Side-chain replacements in an antibody against a NIPSNAP domain-containing protein

The target is a NIPSNAP domain-containing protein: MTSSIDLEQPRMKVTCHVRYVINPEMIEEFEHYAKLWIPLVERFGGQHHGYFLPSEGANDIALALFSFPSLAVYEIYRNNSAKDTACLAAFGYAKKHKFILRYERNFMRPVLG

The starting antibody Fv, with heavy and light chains each numbered sequentially: VH: EVQLVQSGAEVKKPGSSVKVSCKASGYTSIKSDNSWVRQAPGQGLEWMGEIDFAFGFTYYAQKFQGRVTITADESTSTAYMELSSLRSEDTAVYYCARHNFDFSAIHYWGQGTLVTVSS VL: NFMLTQPHSVSESPGKTVTISCTRSSGSKRRSYVQWYQQRPGSAPTTVIYRHSSEPSGVPDRFSGSIDSSSNSASLTISGLKTEDEADYYCQSVLSSEDYWVFGGGTKLTVL

Structure prediction before any mutation:
Amino acid sequence: MTSSIDLEQPRMKVTCHVRYVINPEMIEEFEHYAKLWIPLVERFGGQHHGYFLPSEGANDIALALFSFPSLAVYEIYRNNSAKDTACLAAFGYAKKHKFILRYERNFMRPVLG
Amino acid sequence: EVQLVQSGAEVKKPGSSVKVSCKASGYTSIKSDNSWVRQAPGQGLEWMGEIDFAFGFTYYAQKFQGRVTITADESTSTAYMELSSLRSEDTAVYYCARHNFDFSAIHYWGQGTLVTVSS
Amino acid sequence: NFMLTQPHSVSESPGKTVTISCTRSSGSKRRSYVQWYQQRPGSAPTTVIYRHSSEPSGVPDRFSGSIDSSSNSASLTISGLKTEDEADYYCQSVLSSEDYWVFGGGTKLTVL
């Protein structure tokens, strides 16, 4: 019996979890912000798992999840994003419209299948 | 090289306010979070608060809530900390700091600004 | 509330190794990264360790940081002590969501 070895394993060792408290009257603006960030995170080497907006229950909590190979790679992403024109425009959009009331970021170890 | 240059020493009377500035110079981008930390004579370091770059949120230590205001002016690469209703126990060296975005770890410290509160 | 406890002072001879502890209070509900700062007399602090064990550029390799989750503590270790290492050392961490900082009380290192 010959076993196969899967040599192409995912190398994402850290997941960033962001919990937002948002203005529930500005969900459309938050959704636009989320759509800007999904490709931006991926441009800097992250894997974005999506934004999750209010549906049933609480109307003011949103989540985002994205992963990087390491905290070192994440740190490089954050430093480079602070200089990137598109990232700065996305931050500016959020600052202008004030739909994010507070947020919390946690770094987690993923457990996948 | 990153340099954080703070405004000069001040002598203030009780009940007044002080506003300390902190200008980033050299090759630095200003696009990082700013914290303020003080140190009374012979004492340890005490965090006062910060302003985050991404959204401009301010976070203040409970002890200073209501008396401290932290602001930033990106066009001049300058952060400010204003402390009101000064008392003699506010006599301290006030440090500005720039830190790594996500771990609240200071990478750059200003030279410090002595604020003396006396009657 | 959340507190970081350090020994008041430590001393050791040049060339030797010293370890400075930083212990979180028993009431802490969150773990977060520990940073270490060095402050020489009359000077602003400088960062020697961040994220438990990472060194900023320019910090000598003889500075190292570690964490012991079972005892809720972090340690700064300085090997090959030099007289220039004589300083106050502060640990720092955050209380929940990385937006509320706590410093330890500081440890005076004397190099005899």
């Amino acid at each position: 019996m010959t076993s196969s070895i899967d040599l192409e394993q995912p190398r994402m060792k850290v997941t960033c979890h962001v919990r937002y408290v948002i203005n529930p009257e500005m969900i459309e603006e938050f959704e636009h912000y989320a759509k800007l960030w999904i490709p931006l995170v991926e441009r800097f080497g992250g894997q974005h798992h999506g934004y999750f907006l209010p549906s049933e229950g609480a109307n003011d909590i949103a989540l985002a999840l994205f992963s990087f190979p390491s905290l070192a790679v994440y740190e490089i992403y954050r430093n480079n994003s602070a200089k990137d024109t598109a990232c700065l425009a996305a931050f500016g959009y959020a600052k202008k419209h004030k739909f994010i009331l507070r947020y919390e970021r946690n770094f987690m170890r993923p457990v996948l299948g | 090289e990153v340099q954080l240059v703070q405004s000069g020493a001040e002598v203030k009377k009780p009940g007044s306010s002080v506003k300390v500035s902190c200008k980033a110079s050299g090759y630095t981008s200003i696009k990082s979070d700013n914290s303020w930390v003080r140190q009374a004579p012979g004492q340890g370091l005490e965090w006062m608060g910060e302003i985050d770059f991404a959204f401009g949120f301010t976070y203040y230590a409970q002890k200073f809530q209501g008396r401290v205001t932290i602001t930033a002016d990106e066009s001049t690469s300058t952060a400010y900390m204003e402390l009101s209703s000064l008392r003699s126990e506010d006599t301290a060296v006030y440090y500005c700091a720039r830190h790594n975005f996500d771990f609240s770890a200071i990478h750059y410290w200003g030279q410090g600004t002595l604020v003396t509160v006396s009657s | 509330n959340f507190m970081l406890t350090q020994p008041h002072s430590v001393s050791e001879s040049p060339g030797k190794t010293v370890t400075i502890s930083c212990t979180r209070s028993s009431g802490s509900k969150r773990r977060s990264y520990v940073q270490w700062y060095q402050q020489r007399p009359g000077s602003a602090p400088t960062t020697v360790i961040y994220r438990h064990s990472s060194e900023p550029s320019g910090v000598p390799d003889r500075f190292s940081g570690s964490i012991d989750s079972s005892s809720n503590s972090a340690s700064l270790t300085i090997s090959g002590l030099k007289t220039e290492d004589e300083a106050d050392y502060y640990c720092q961490s955050v209380l929940s969501s990385e937006d509320y900082w706590v410093f330890g009380g500081g440890t005076k290192l004397t190099v005899l």

All structures and outcomes here are computed predictions, and no binding has been measured.

If we introduce heavy F53->L and A54->E with light E55->R and W101->V, should we expect the binder to improve?

Result: No, expect a decline. In the starting design, heavy F53 lies against target L88 and F91, and heavy A54 also touches F91. Neither light residue has a steady contact. The variant cannot be placed reliably on the target, so the cause is unclear, and the start remains the working design.

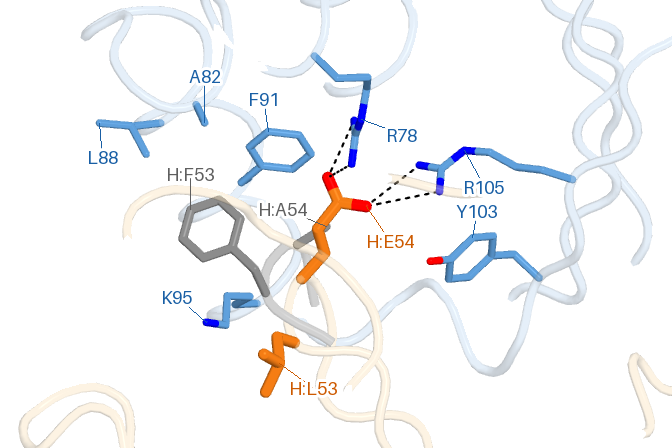
Heavy A54->E and F53->L near target L88, F91 and K95, with old side chains gray, new ones orange and target residues blue. Throughout, dashed lines are the polar contacts of just the one model drawn; the text counts only contacts that most of the models share.

Is the variant with heavy F55->V, G56->W and F101->S plus light Y50->R predicted to outperform the working design?

Result: No, it underperforms. Heavy F55 normally nestles among target Y33, A94, I100 and Y103, while heavy G56 grazes K95. Heavy F101 meets target R78 and A82, and light Y50 meets E75. No dependable binding geometry emerges afterward. Valine may underfill the hydrophobic site, but any of the replacements could contribute.

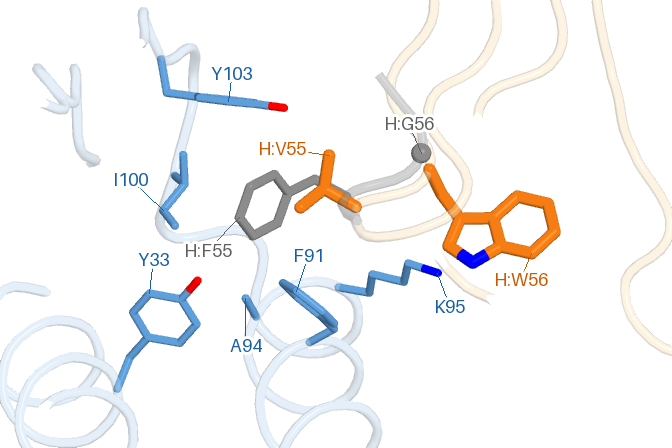
Heavy F55->V and G56->W overlaid near target Y33, K95, I100 and Y103.

Do heavy F53->T and D102->F together improve or worsen predicted binding?

Result: They worsen it. Heavy D102 forms salt bridges with target R78 and R105 and a hydrogen bond with Y74, none of which a phenylalanine side chain can make. Losing these along with the heavy F53 ring may be too much, though the new contacts are uncertain.

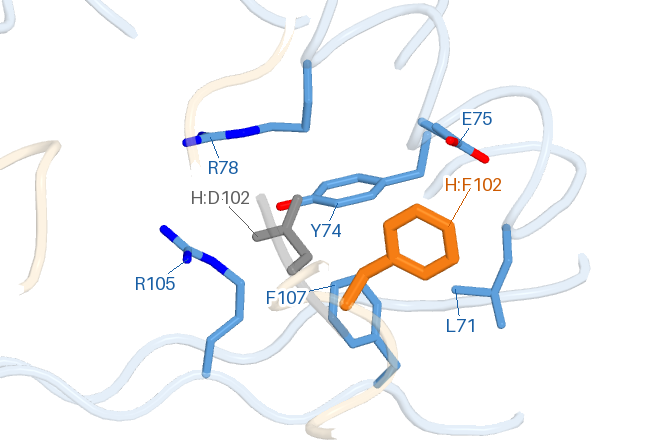
Heavy D102->F beside target Y74, R78 and R105.

How does the variant with heavy F101->I and F103->G stack up against the working design?

Result: Behind it in predicted binding. The replacements remove the rings that cover target R78 and A82 (heavy F101) and target L71 and F107 (heavy F103). Glycine has no side chain to substitute, so lost packing is plausible, but the modelled complex is too uncertain to confirm it.

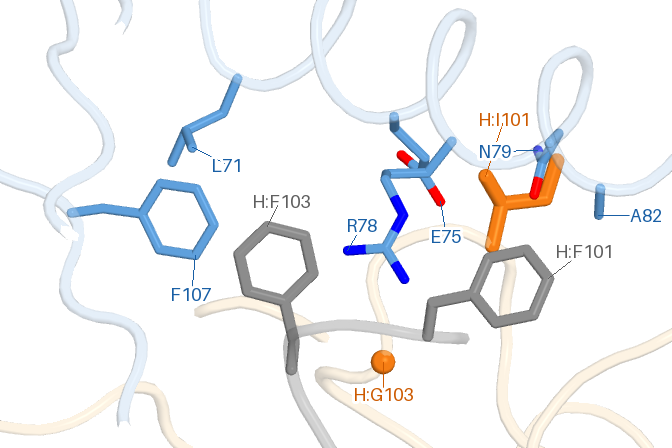
Heavy F101->I and F103->G overlaid near target L71, R78, A82 and F107.

Is the variant with heavy F55->R and F101->V a weaker or stronger partner for the target?

Result: Much weaker, the prediction suggests, and its position on the target is unresolved. Arginine would bring a charge into the largely nonpolar site around target I100 and Y103 that heavy F55 fills. That is probably costly, although shrinking heavy F101 may also matter.

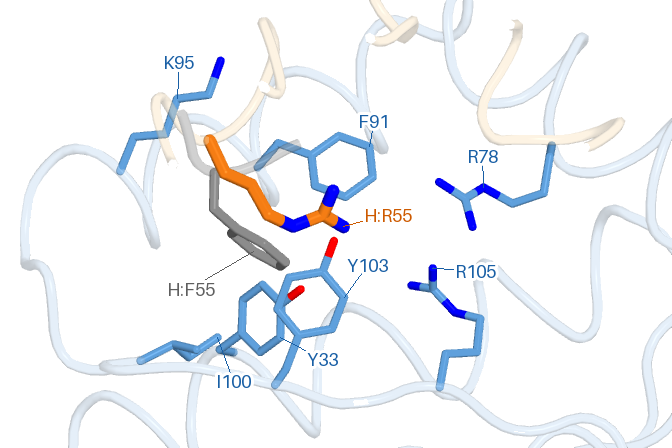
Heavy F55->R overlaid near target Y33, I100 and Y103.

If we introduce heavy K31->L and G56->D, should we expect better binding?

Result: Yes, improvement is expected, and this becomes the working design. Where heavy K31 touches target L88, leucine rests against R78, A82 and F91. Heavy D56 turns a glancing contact with target K95 into a salt bridge. Removing a positive charge and adding a negative one both seem suited to this basic surface, though their effects cannot be separated.

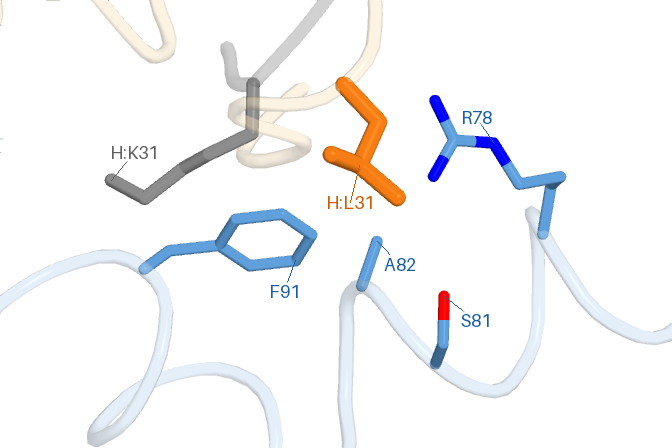
Heavy K31->L overlaid near target R78, A82 and F91.

Does the variant with heavy F57->L and F101->M outperform the working design in modelled binding?

Result: Yes, by a wide margin, and both replacements carry forward. Heavy L57 keeps target L101 and Y103 but gives up I100 and R102, while heavy 101 switches from target R78 to Y103. Heavy D52 also gains packing against target Y103, and heavy D56 adds packing against K95 and a salt bridge to K98. The more flexible side chains may let the loops settle better.

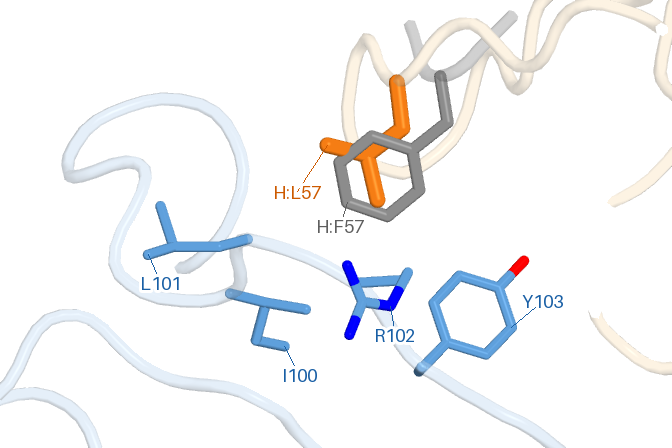
Heavy F57->L beside target I100, L101, R102 and Y103.

Do heavy D102->F and light Y100->S improve or worsen binding?

Result: Neither; the prediction looks neutral, and the working design stays. Heavy F102 lies against target Y74 and R78 but lacks the aspartate's salt bridges and hydrogen bond, and heavy M101 and F103 lose some packing. Light 100 has no steady contact either way. Burying the new ring may offset the losses.

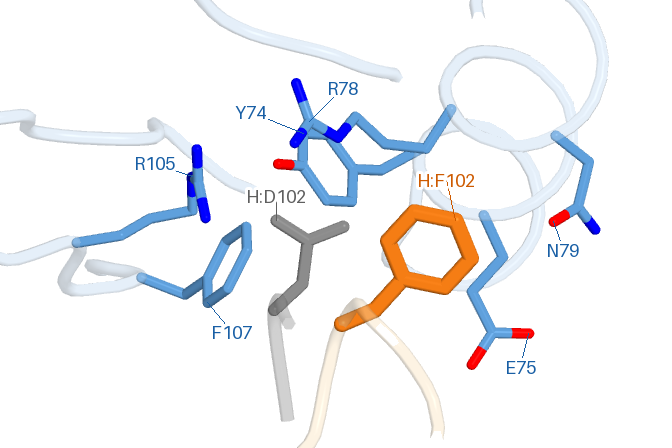
Heavy D102->F beside target Y74, R78, R105 and F107.

How does the variant with heavy D52->I, Y59->D and D102->Q plus light Y33->L compare with the working design?

Result: Far behind it in predicted binding. Isoleucine cannot keep the side-chain hydrogen bonding of heavy D52, whose partner is target Y103, and glutamine cannot form salt bridges with target R78 and R105. Heavy Y59 and light Y33 also lose the rings that meet target R102 and L71, respectively. Without a trustworthy complex, no single loss can be blamed.

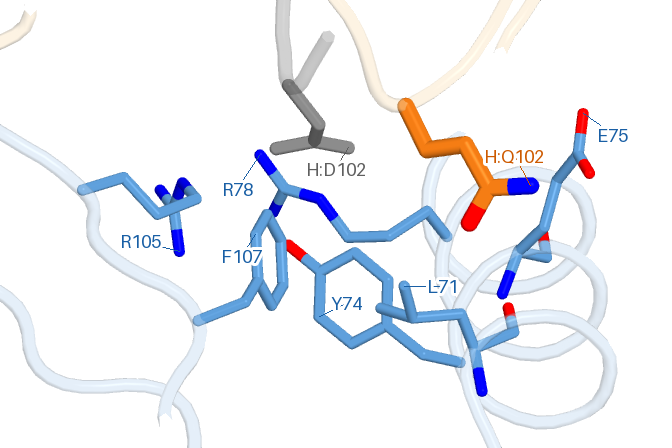
Heavy D102->Q overlaid near target Y74, R78 and R105.

Is the variant with heavy A54->L, F55->P, Y59->M and D102->L a weaker or stronger partner?

Result: Far weaker, as computed, with no reliable placement. Beforehand, heavy A54 only brushes target F91 and K95, and heavy Y59 leans on R102. Proline removes the well-packed heavy F55 ring and may distort its loop, while heavy L102 offers target R78 and R105 no opposite charge. These costs probably add up.

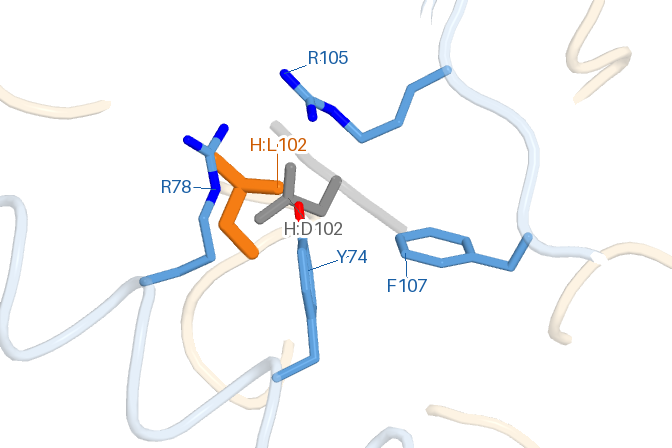
Heavy D102->L overlaid near target Y74, R78, R105 and F107.

If we introduce heavy D33->N, A54->E and D102->F with light P56->A, should we expect improvement?

Result: Yes, improvement is expected, and this becomes the working design. Heavy E54, reaching farther than alanine, touches target F91 and takes over the salt bridges to R78 and R105. Heavy F102 sits against target Y74 and F107. Heavy F55 regains target Y33, while heavy F103 loses L71 and Y74. Heavy 33 and light 56 make no steady contact before or after.

Heavy A54->E and D102->F each appear in earlier variants that bring no gain. They plausibly complement each other here, with one acid serving the arginines and a ring serving the aromatic patch, but no variant isolates the pair.

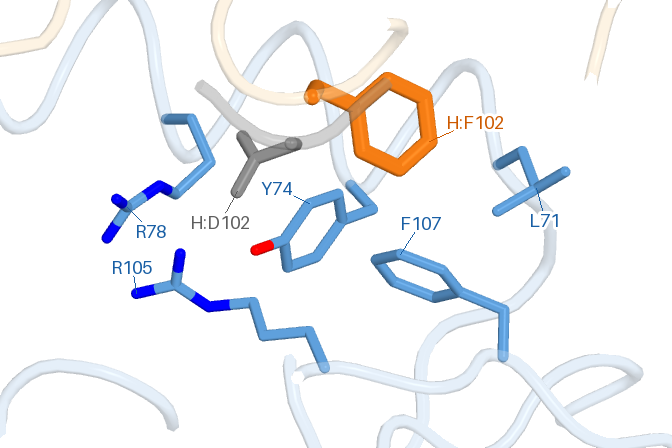
Heavy D102->F among target Y74, R78, R105 and F107.

Is the variant with heavy F53->T and H99->G expected to outperform the working design?

Result: No, it underperforms. Heavy 53 keeps its backbone hydrogen bond to target K95, and heavy 99 has no steady contact either way, yet the antibody shifts. Despite some new packing, heavy I30 loses target F91, heavy L31 loses A82, and heavy D56 loses its salt bridge to K95. The replaced residues may help shape the loops.

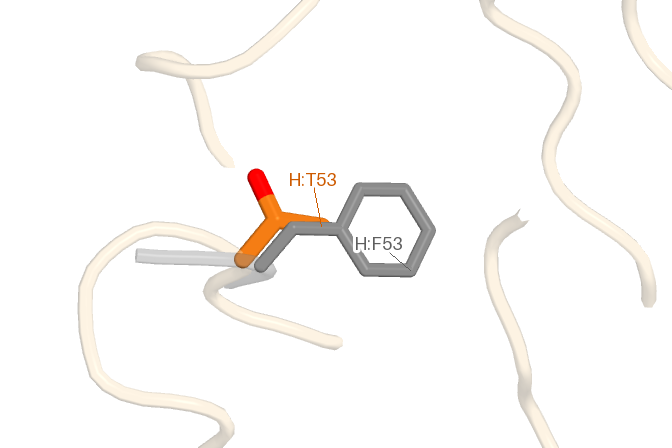
Heavy F53->T, with no target residue close enough to draw.

Do heavy S104->N and I106->L improve or worsen predicted binding?

Result: They worsen it. Neither position holds a target contact before or after, so the effect seems indirect. Heavy E74 and M101 gain packing, but heavy I30 loses target F91, heavy F55 loses target Y33, and the salt bridge from heavy D56 to target K95 breaks.

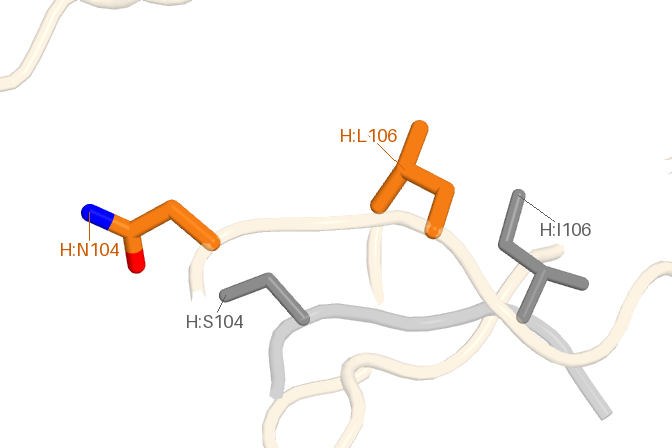
Heavy S104->N and I106->L, with no target residue close enough to draw.

How does the variant with heavy L57->D and F102->L plus light R30->L and Y33->R stack up against the working design?

Result: Far behind it in the prediction, with no credible bound arrangement. Charges replace the side chains that cover target L101 and Y103 (heavy L57) and target L71 (light Y33). Leucine cannot keep light R30's salt bridge to target E104 or its hydrogen bond to N106, and heavy 102 loses the ring facing target Y74 and F107. Each mismatch could contribute.

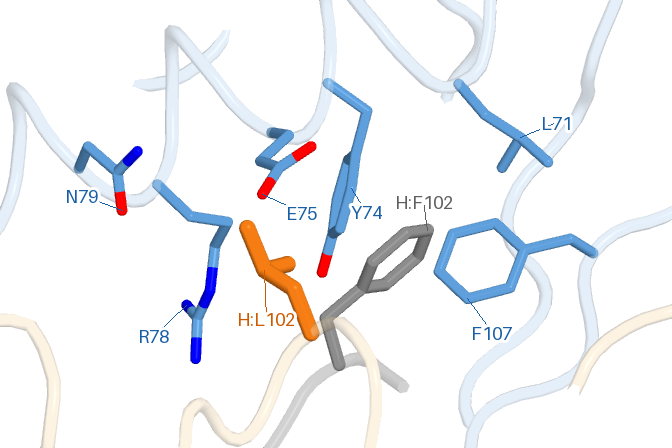
Heavy F102->L overlaid near target L71, Y74 and F107.

The best design overall, predicted to bind far better than the start, carries heavy K31->L, D33->N, A54->E, G56->D, F57->L, F101->M and D102->F with light P56->A: VH: EVQLVQSGAEVKKPGSSVKVSCKASGYTSILSNNSWVRQAPGQGLEWMGEIDFEFDLTYYAQKFQGRVTITADESTSTAYMELSSLRSEDTAVYYCARHNMFFSAIHYWGQGTLVTVSS VL: NFMLTQPHSVSESPGKTVTISCTRSSGSKRRSYVQWYQQRPGSAPTTVIYRHSSEASGVPDRFSGSIDSSSNSASLTISGLKTEDEADYYCQSVLSSEDYWVFGGGTKLTVL

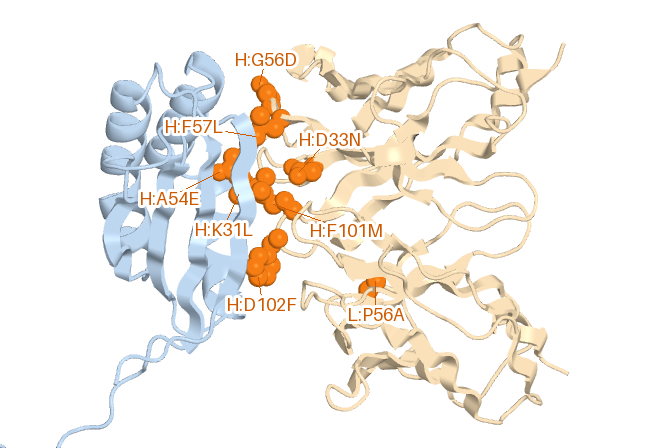
The final complex, with the target pale blue, the antibody pale orange and side chains that differ from the start as orange spheres.

The predictions favor acids facing the target's basic residues: heavy E54 for R78 and R105, heavy D56 for K95 and K98, and heavy E74 for K95. Light R30 and R51 supply the opposite charge for target E104 and E75, and heavy D52 hydrogen bonds to target Y103.

They also favor hydrophobic cover: heavy L31 on target A82 and F91, heavy F55 among target Y33, A94, I100 and Y103, heavy L57 on target L101, and light Y33 on target L71. A ring at heavy 102 appears most useful when another acid serves the nearby arginines.

Because the replacements come in groups, the cautions are inferences. The predictions argue against removing the heavy F55 ring, putting charges into nonpolar contacts, and assuming that loop residues without target contacts are free to change.